The target was an SMI1/KNR4 family (SUKH-1) protein from Paenibacillus, possibly a single domain of it, with the sequence: MESVIMKSLDGLKNQLNQDGIMRRLSSEGVYGDVKFTFYPPATQSDINEYMTKWSISLPEDYMEYLRLHNGGFIFAHPQYGGGIELLSLERIDELYSLYDELLPAGWIPVAVEEGEEFLFIDTNIAAKQRDYKNIYWCELADVNNSPSLLNANFELWFDRFLIAQGSKYWTWMWMKPEIYYKYRK

Its site was largely acidic, with a hydrophobic patch alongside. The starting design was a 64-residue minibinder: SEEQYEKRKNKLYRWWKRAEFVYLQAQEEFKKGEITEKRLEILYALFIRNYNKFTDLIAEYAKQ

Modelled complex:
Amino acid sequence: MESVIMKSLDGLKNQLNQDGIMRRLSSEGVYGDVKFTFYPPATQSDINEYMTKWSISLPEDYMEYLRLHNGGFIFAHPQYGGGIELLSLERIDELYSLYDELLPAGWIPVAVEEGEEFLFIDTNIAAKQRDYKNIYWCELADVNNSPSLLNANFELWFDRFLIAQGSKYWTWMWMKPEIYYKYRK
Amino acid sequence: SEEQYEKRKNKLYRWWKRAEFVYLQAQEEFKKGEITEKRLEILYALFIRNYNKFTDLIAEYAKQ
Repeated sequence: MESVIMKSLDGLKNQLNQDGIMRRLSSEGVYGDVKFTFYPPATQSDINEYMTKWSISLPEDYMEYLRLHNGGFIFAHPQYGGGIELLSLERIDELYSLYDELLPAGWIPVAVEEGEEFLFIDTNIAAKQRDYKNIYWCELADVNNSPSLLNANFELWFDRFLIAQGSKYWTWMWMKPEIYYKYRK
Repeated sequence: SEEQYEKRKNKLYRWWKRAEFVYLQAQEEFKKGEITEKRLEILYALFIRNYNKFTDLIAEYAKQ
């Protein structure tokens, strides 16, 4: 049975050409090409080693993603780059070392825009089922000033972000139905 | 393009001003002993980094 993260990745990859590019309608209403890059998997051994180093238990949905890809870039401009970096374990370790005095205990960065806006997992949230709500988005400077809860886990955020074609849907009052249904197939 | 420049300028300005605001609040928290000196230094660095990103963009565009 395919998990949500596997279904989201398979659906995305079916839309990409051989260079990892697809055409999308941005939140600004402009058609353009965007590029996706996904790195090779992390081994479970590497994941365990970092969890021990950080004294953190990672959620299962996020670990499943890491066993498929240890980082990447999504919704990048094909020529100029940018987009959202999905942080590799190595990149997470660098940032954790730099910002340990700033980050709330048990929070780990998993995605970033230009080093300034981050997606965080609050690993202090535990659940018996894979329905935990542990994703926050905020500017790094604001991480202790009421960051935005996205009411999602990593795999649900990723799926919703793909459905929204890279738009920060959590800042919207509503999502237009035609965009939503386009991506549910 | 001019539209892309304006959008990037607005984003960098927001990042700069928010980091500045948080740093100024952190100065008061530090005086009260509520945060460490290291946390204050990190927030200062974030404020300055964003100021530099903004001014670099302005300078780069002015060469057009």

Binder helix 1 faced the target's E113, E114, E116, E117, E139 and D142, while helix 2 ran from the target's E101 across Y99, L102, L140 and A141 to E116. All structures and binding effects described here were predicted, and none was measured. Each mutant was made from the working design, the best one up to that point. Edited residues are always the binder's, and their contact partners the target's.

The first mutant combined K11M, W15I, R39H and K53N. K11 had formed salt bridges with E113 and E114, and W15 had lain among glutamates, hydrogen-bonding to E117. R39 had touched L102 and the E101 backbone, and K53 had engaged E116 and the E114 backbone. The edits were predicted to weaken binding greatly, and the binder could not be placed reliably. Losing positive charges and the indole ring from an acidic site was a plausible cause.

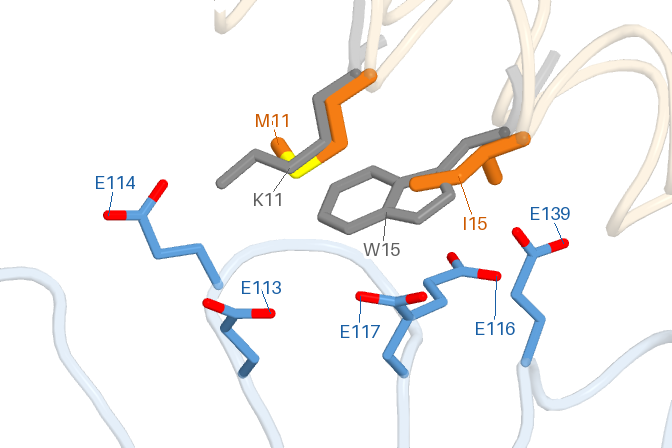
W15I and K11M near target E113, E114, E116, E117 and E139, with old side chains gray, new ones orange and target residues blue. Only one of the repeated predictions is pictured each time, with dashes for its possible hydrogen bonds; some don't hold up in repeat predictions, and the text doesn't count them.

R39M and R49S came next. R39 had met E101 and L102, while R49 had paired with E116 and hydrogen-bonded to Y99 and the G115 backbone. This mutant was expected to be a far weaker binder. Its position was uncertain, but neither thioether nor short hydroxyl seemed likely to reproduce the arginines' polar bonds.

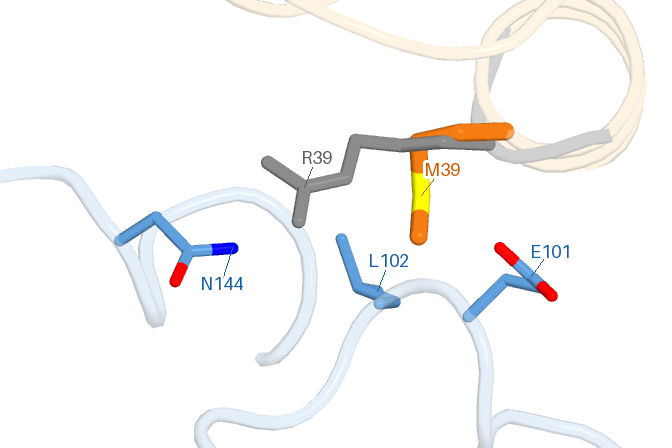
R39M, overlaid on the earlier pose, near target E101, L102 and N144.

Q4Y and K32S altered helix 1 residues that had no lasting contact with the target. The pair was predicted to strengthen binding and entered the working design. Neither new residue touched the target consistently, so the contacts did not explain the gain.

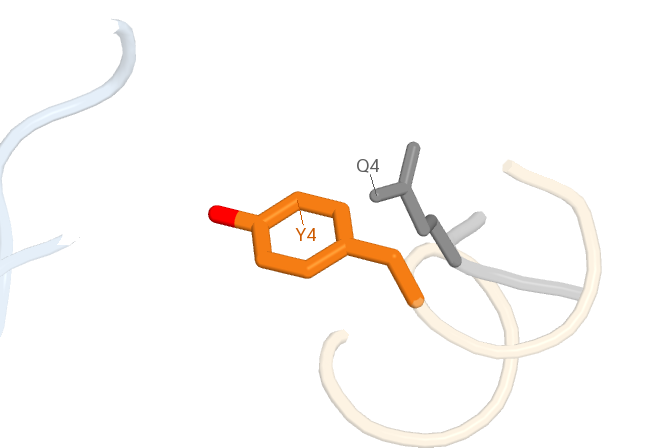
Q4Y, with no target residue near enough to draw.

The following mutant carried R14Y, R39N, L43I and L46I. R14 had formed salt bridges with E117 and E139, R39 and L43 had rested on L102, and L46 had covered Y99, L140 and A141. Together the edits were predicted to be severely damaging, leaving no dependable binding geometry. Lost charge pairing or altered hydrophobic fit could have been responsible.

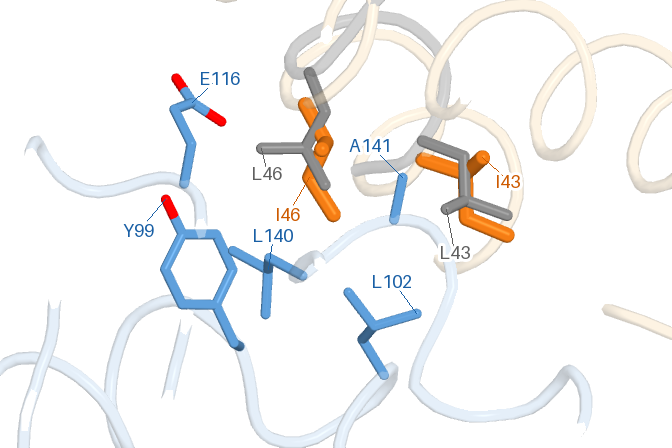
L46I and L43I, overlaid on the earlier pose, near target Y99, L102, L140 and A141.

E3S, R14L, I42V and K53E were then tried together. E3 had sat near the like-charged target E28, and I42 against Y99 and L102. R14 had paired with E117 and E139, and K53 with E116. Predicted binding weakened sharply, and no clear pose emerged. Any relief of repulsion at binder position 3 was probably outweighed, perhaps by removing the arginine and turning a carboxylate toward target E116.

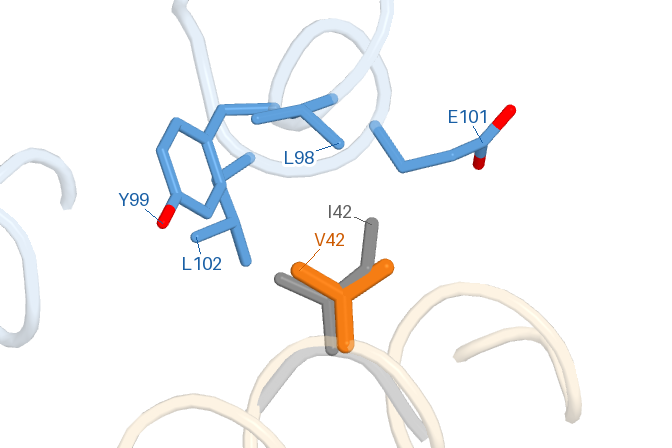
I42V beside target L98, Y99, E101 and L102.

R18I and K38H replaced an arginine that lay against E139 and paired with D142, and a lysine that leaned on E101. The result was expected to be a much weaker binder, with no settled orientation. Isoleucine's inability to form a salt bridge suggested a reason, although the histidine may have contributed.

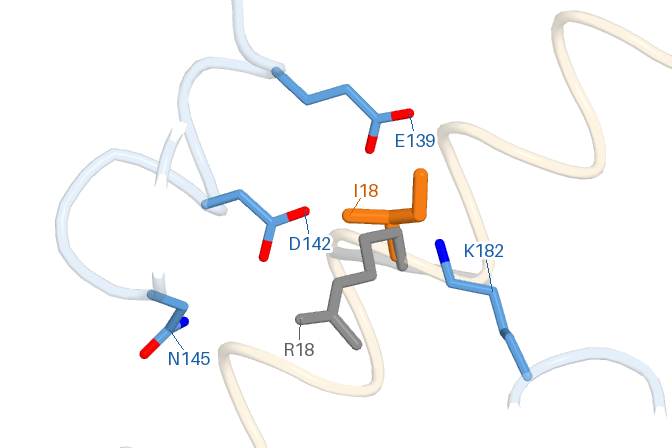
R18I, overlaid on the earlier pose, near target E139, D142 and N145.

Another mutant joined K11Y, W15V, V22G and I42T. K11 and W15 had engaged the glutamate cluster, V22 had touched A141, and I42 had met Y99 and L102. The set was predicted to be highly damaging. The complex could not be modelled with confidence, possibly because both helices had given up nonpolar bulk and helix 1 a charge.

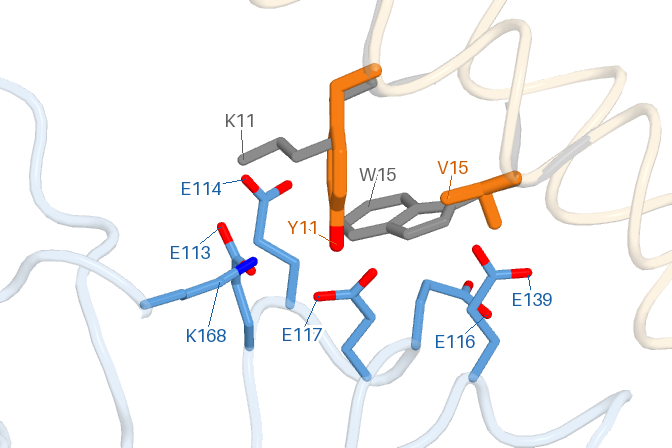
W15V and K11Y, overlaid on the earlier pose, near target E113, E114, E117 and E139.

R14M and I42E changed the partner of E117 and E139 and the side chain lying on Y99 and L102, respectively. They were predicted to weaken binding greatly, and the pose was unresolved. Both made the binder more negative, which probably suited the acidic target poorly, and burying a carboxylate on a hydrophobic patch is generally costly.

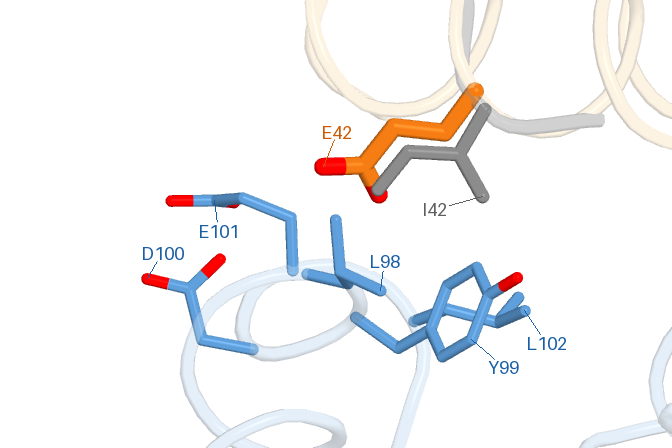
I42E, overlaid on the earlier pose, near target Y99, D100, E101 and L102.

K7F, R14S, R18L and L43F followed. K7 had no stable partner in the working design, R14 had paired with E117 and E139, R18 with D142, and L43 had touched L102. A far weaker binder was expected, and no trustworthy pose was found. Stripping positive charge from helix 1 was a likely cause, though the added rings could not be excluded.

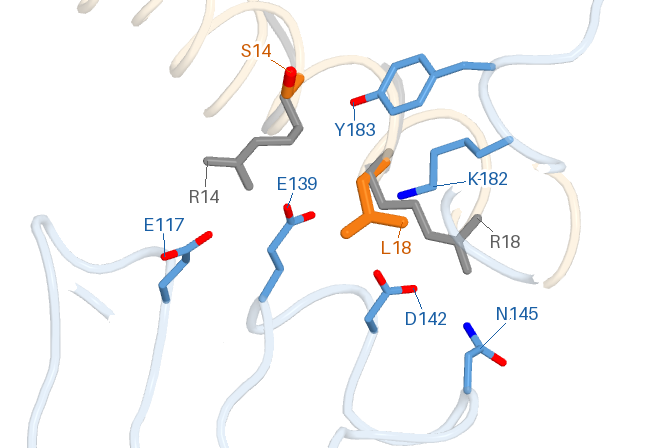
R18L and R14S, overlaid on the earlier pose, near target E117, E139 and D142.

The next edits were R18E, I42E, L46N and N50Y. R18 had paired with D142, I42 and L46 had covered the hydrophobic patch, and N50 had hydrogen-bonded to E116. The combination was predicted to be severely damaging, with the binder's placement left unclear. It presumably set acid against acid while making the nonpolar face of helix 2 polar.

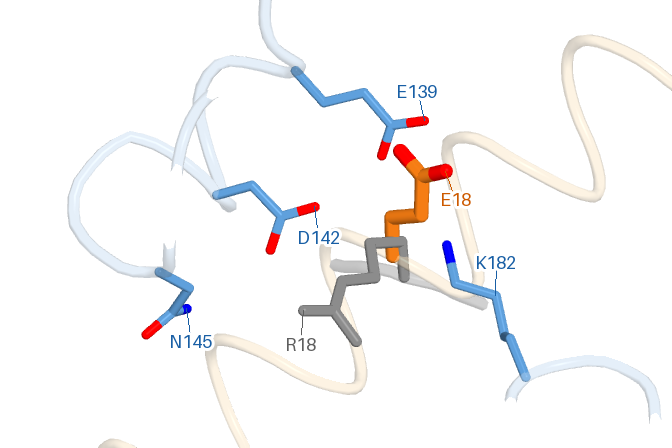
R18E, overlaid on the earlier pose, near target E139, D142 and N145.

R8Y and W15K exchanged the arginine paired with E114 and the tryptophan nestled among E113, E114, E116, E117 and E139. These edits were predicted to weaken binding. Y8 found no lasting partner, whereas K15 formed salt bridges with E116 and E139. Elsewhere, binder K11 lost its bridges to target E113 and E114, and binder R18 no longer rested on target E139. Charge alone may not have replaced the broad indole surface, although R8Y could also have explained the decline.

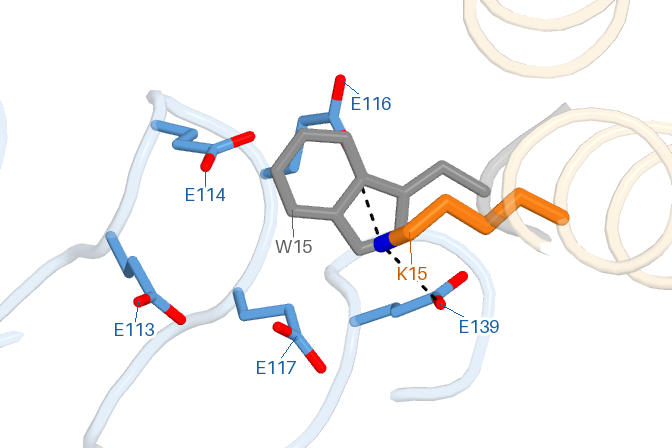
W15K among target E113, E114, E116, E117 and E139.

E3M and L46Y replaced the glutamate near target E28 and the leucine on Y99, L140 and A141. This mutant was expected to be a weaker binder. M3 made no consistent contact, and Y46 kept L140 and A141 but left Y99 and hydrogen-bonded to E116. Binder K7 gained a salt bridge to target E28, while binder R39 lost its bond to the target's E101 backbone. The larger ring may have shifted helix 2 at a cost the new bonds did not repay.

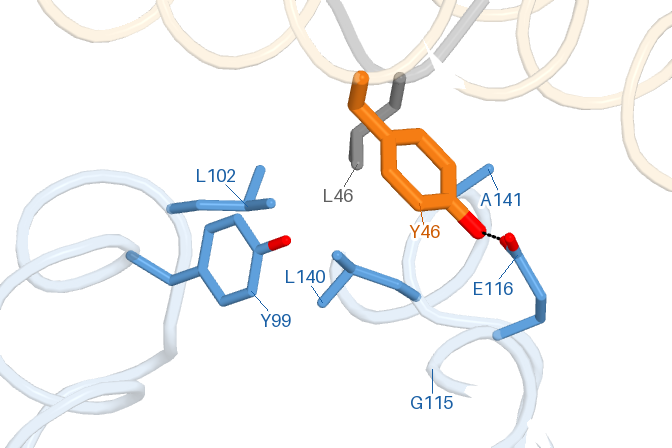
L46Y near target Y99, E116, L140 and A141.

A further mutant combined S1D, R8K, R39Q and L46I. S1 had lacked a regular partner, R8 had paired with E114, R39 had met E101 and L102, and L46 had covered Y99, L140 and A141. The set was predicted to be advantageous and was carried into the working design. The backbone of D1 hydrogen-bonded to Y80, K8 kept the E114 bridge, Q39 kept the bond to the E101 backbone, and I46 touched only L140. Binder T36 and R49 lost their hydrogen bonds to target E101 and G115, respectively, and binder Y4 now lay against target Y80. The gain may have come from anchoring the N terminus while making compatible changes elsewhere, but no edit was tested alone.

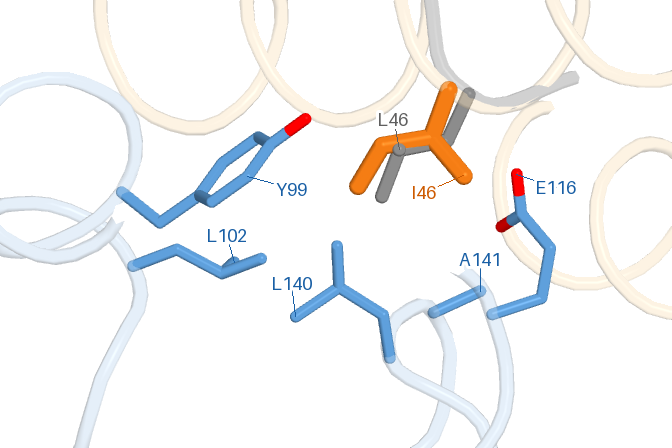
L46I near target Y99, L102, L140 and A141.

Y4M, Q39L, L43Y and R49K were then introduced. Y4 had touched Y80, Q39 the E101 backbone, L43 both L102 and A141, and R49 both Y99 and E116. Binding was predicted to weaken. M4 lost Y80, L39 lay against E101 and L102 without the hydrogen bond, and Y43 retained only L102. K49 kept the arginine's partners and added the G115 backbone. Binder T36 and K38 gained bonds to target E101 and D100, while binder R18 lost its packing against target E139. The losses, perhaps including the aromatic contact with target Y80, apparently outweighed the new polar bonds.

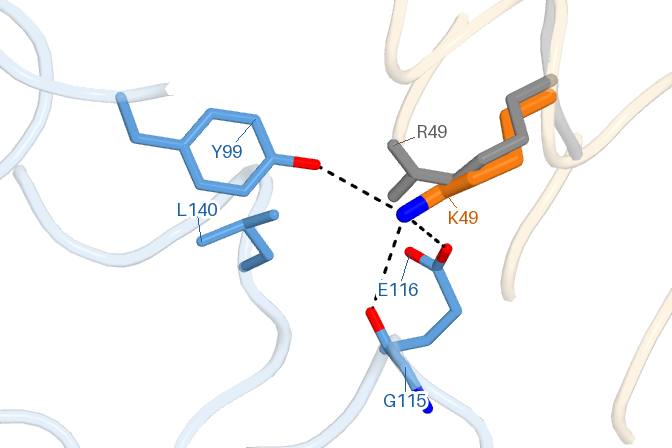
R49K near target Y99, G115, E116 and L140.

L24F and E28D changed binder helix 1 positions that did not regularly meet the target. They were predicted to be tolerated, with binding about the same, and were not adopted. The new side chains also stayed clear of the interface, which probably accounted for the lack of effect.

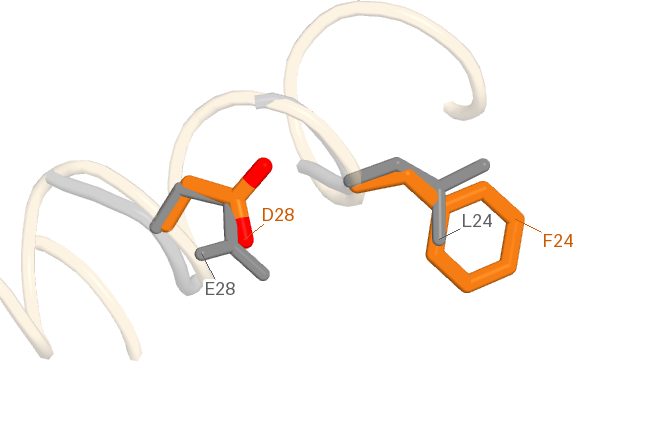
Binder edits L24F and E28D, with no target residue near enough to draw.

The best design overall therefore carried S1D, Q4Y, R8K, K32S, R39Q and L46I. It had a confidently modelled interface and was expected to be a far stronger binder than the start. Its sequence was: DEEYYEKKKNKLYRWWKRAEFVYLQAQEEFKSGEITEKQLEILYAIFIRNYNKFTDLIAEYAKQ

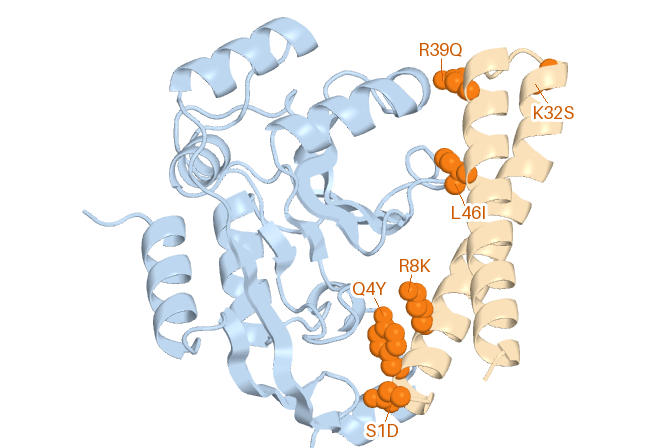
The final complex, with the target pale blue, the binder pale orange and side chains that differ from the start as orange spheres.

Against this target, the predictions favored a basic helix 1 built around a large aromatic residue: binder K8, K11, R14 and R18 paired with target E113, E114, E117, E139 and D142, with binder W15 lying among the glutamates. On helix 2 they favored aliphatic side chains at binder positions 42, 43 and 46 over target Y99, L102, L140 and A141, with V22 joining from helix 1. They also favored a hydrogen-bond donor such as glutamine at binder position 39, and binder R49, N50 and K53 around target E116. Binder D1 and Y4 may have added an anchor at target Y80. Because edits always came in groups, each positional preference remained an inference, and L46I appeared in both a rejected and a retained mutant. The predictions disfavored combinations that removed the tryptophan or the salt-bridging residues of helix 1, turned acids toward the acidic cluster, or put polar or bulky aromatic side chains on the hydrophobic patch.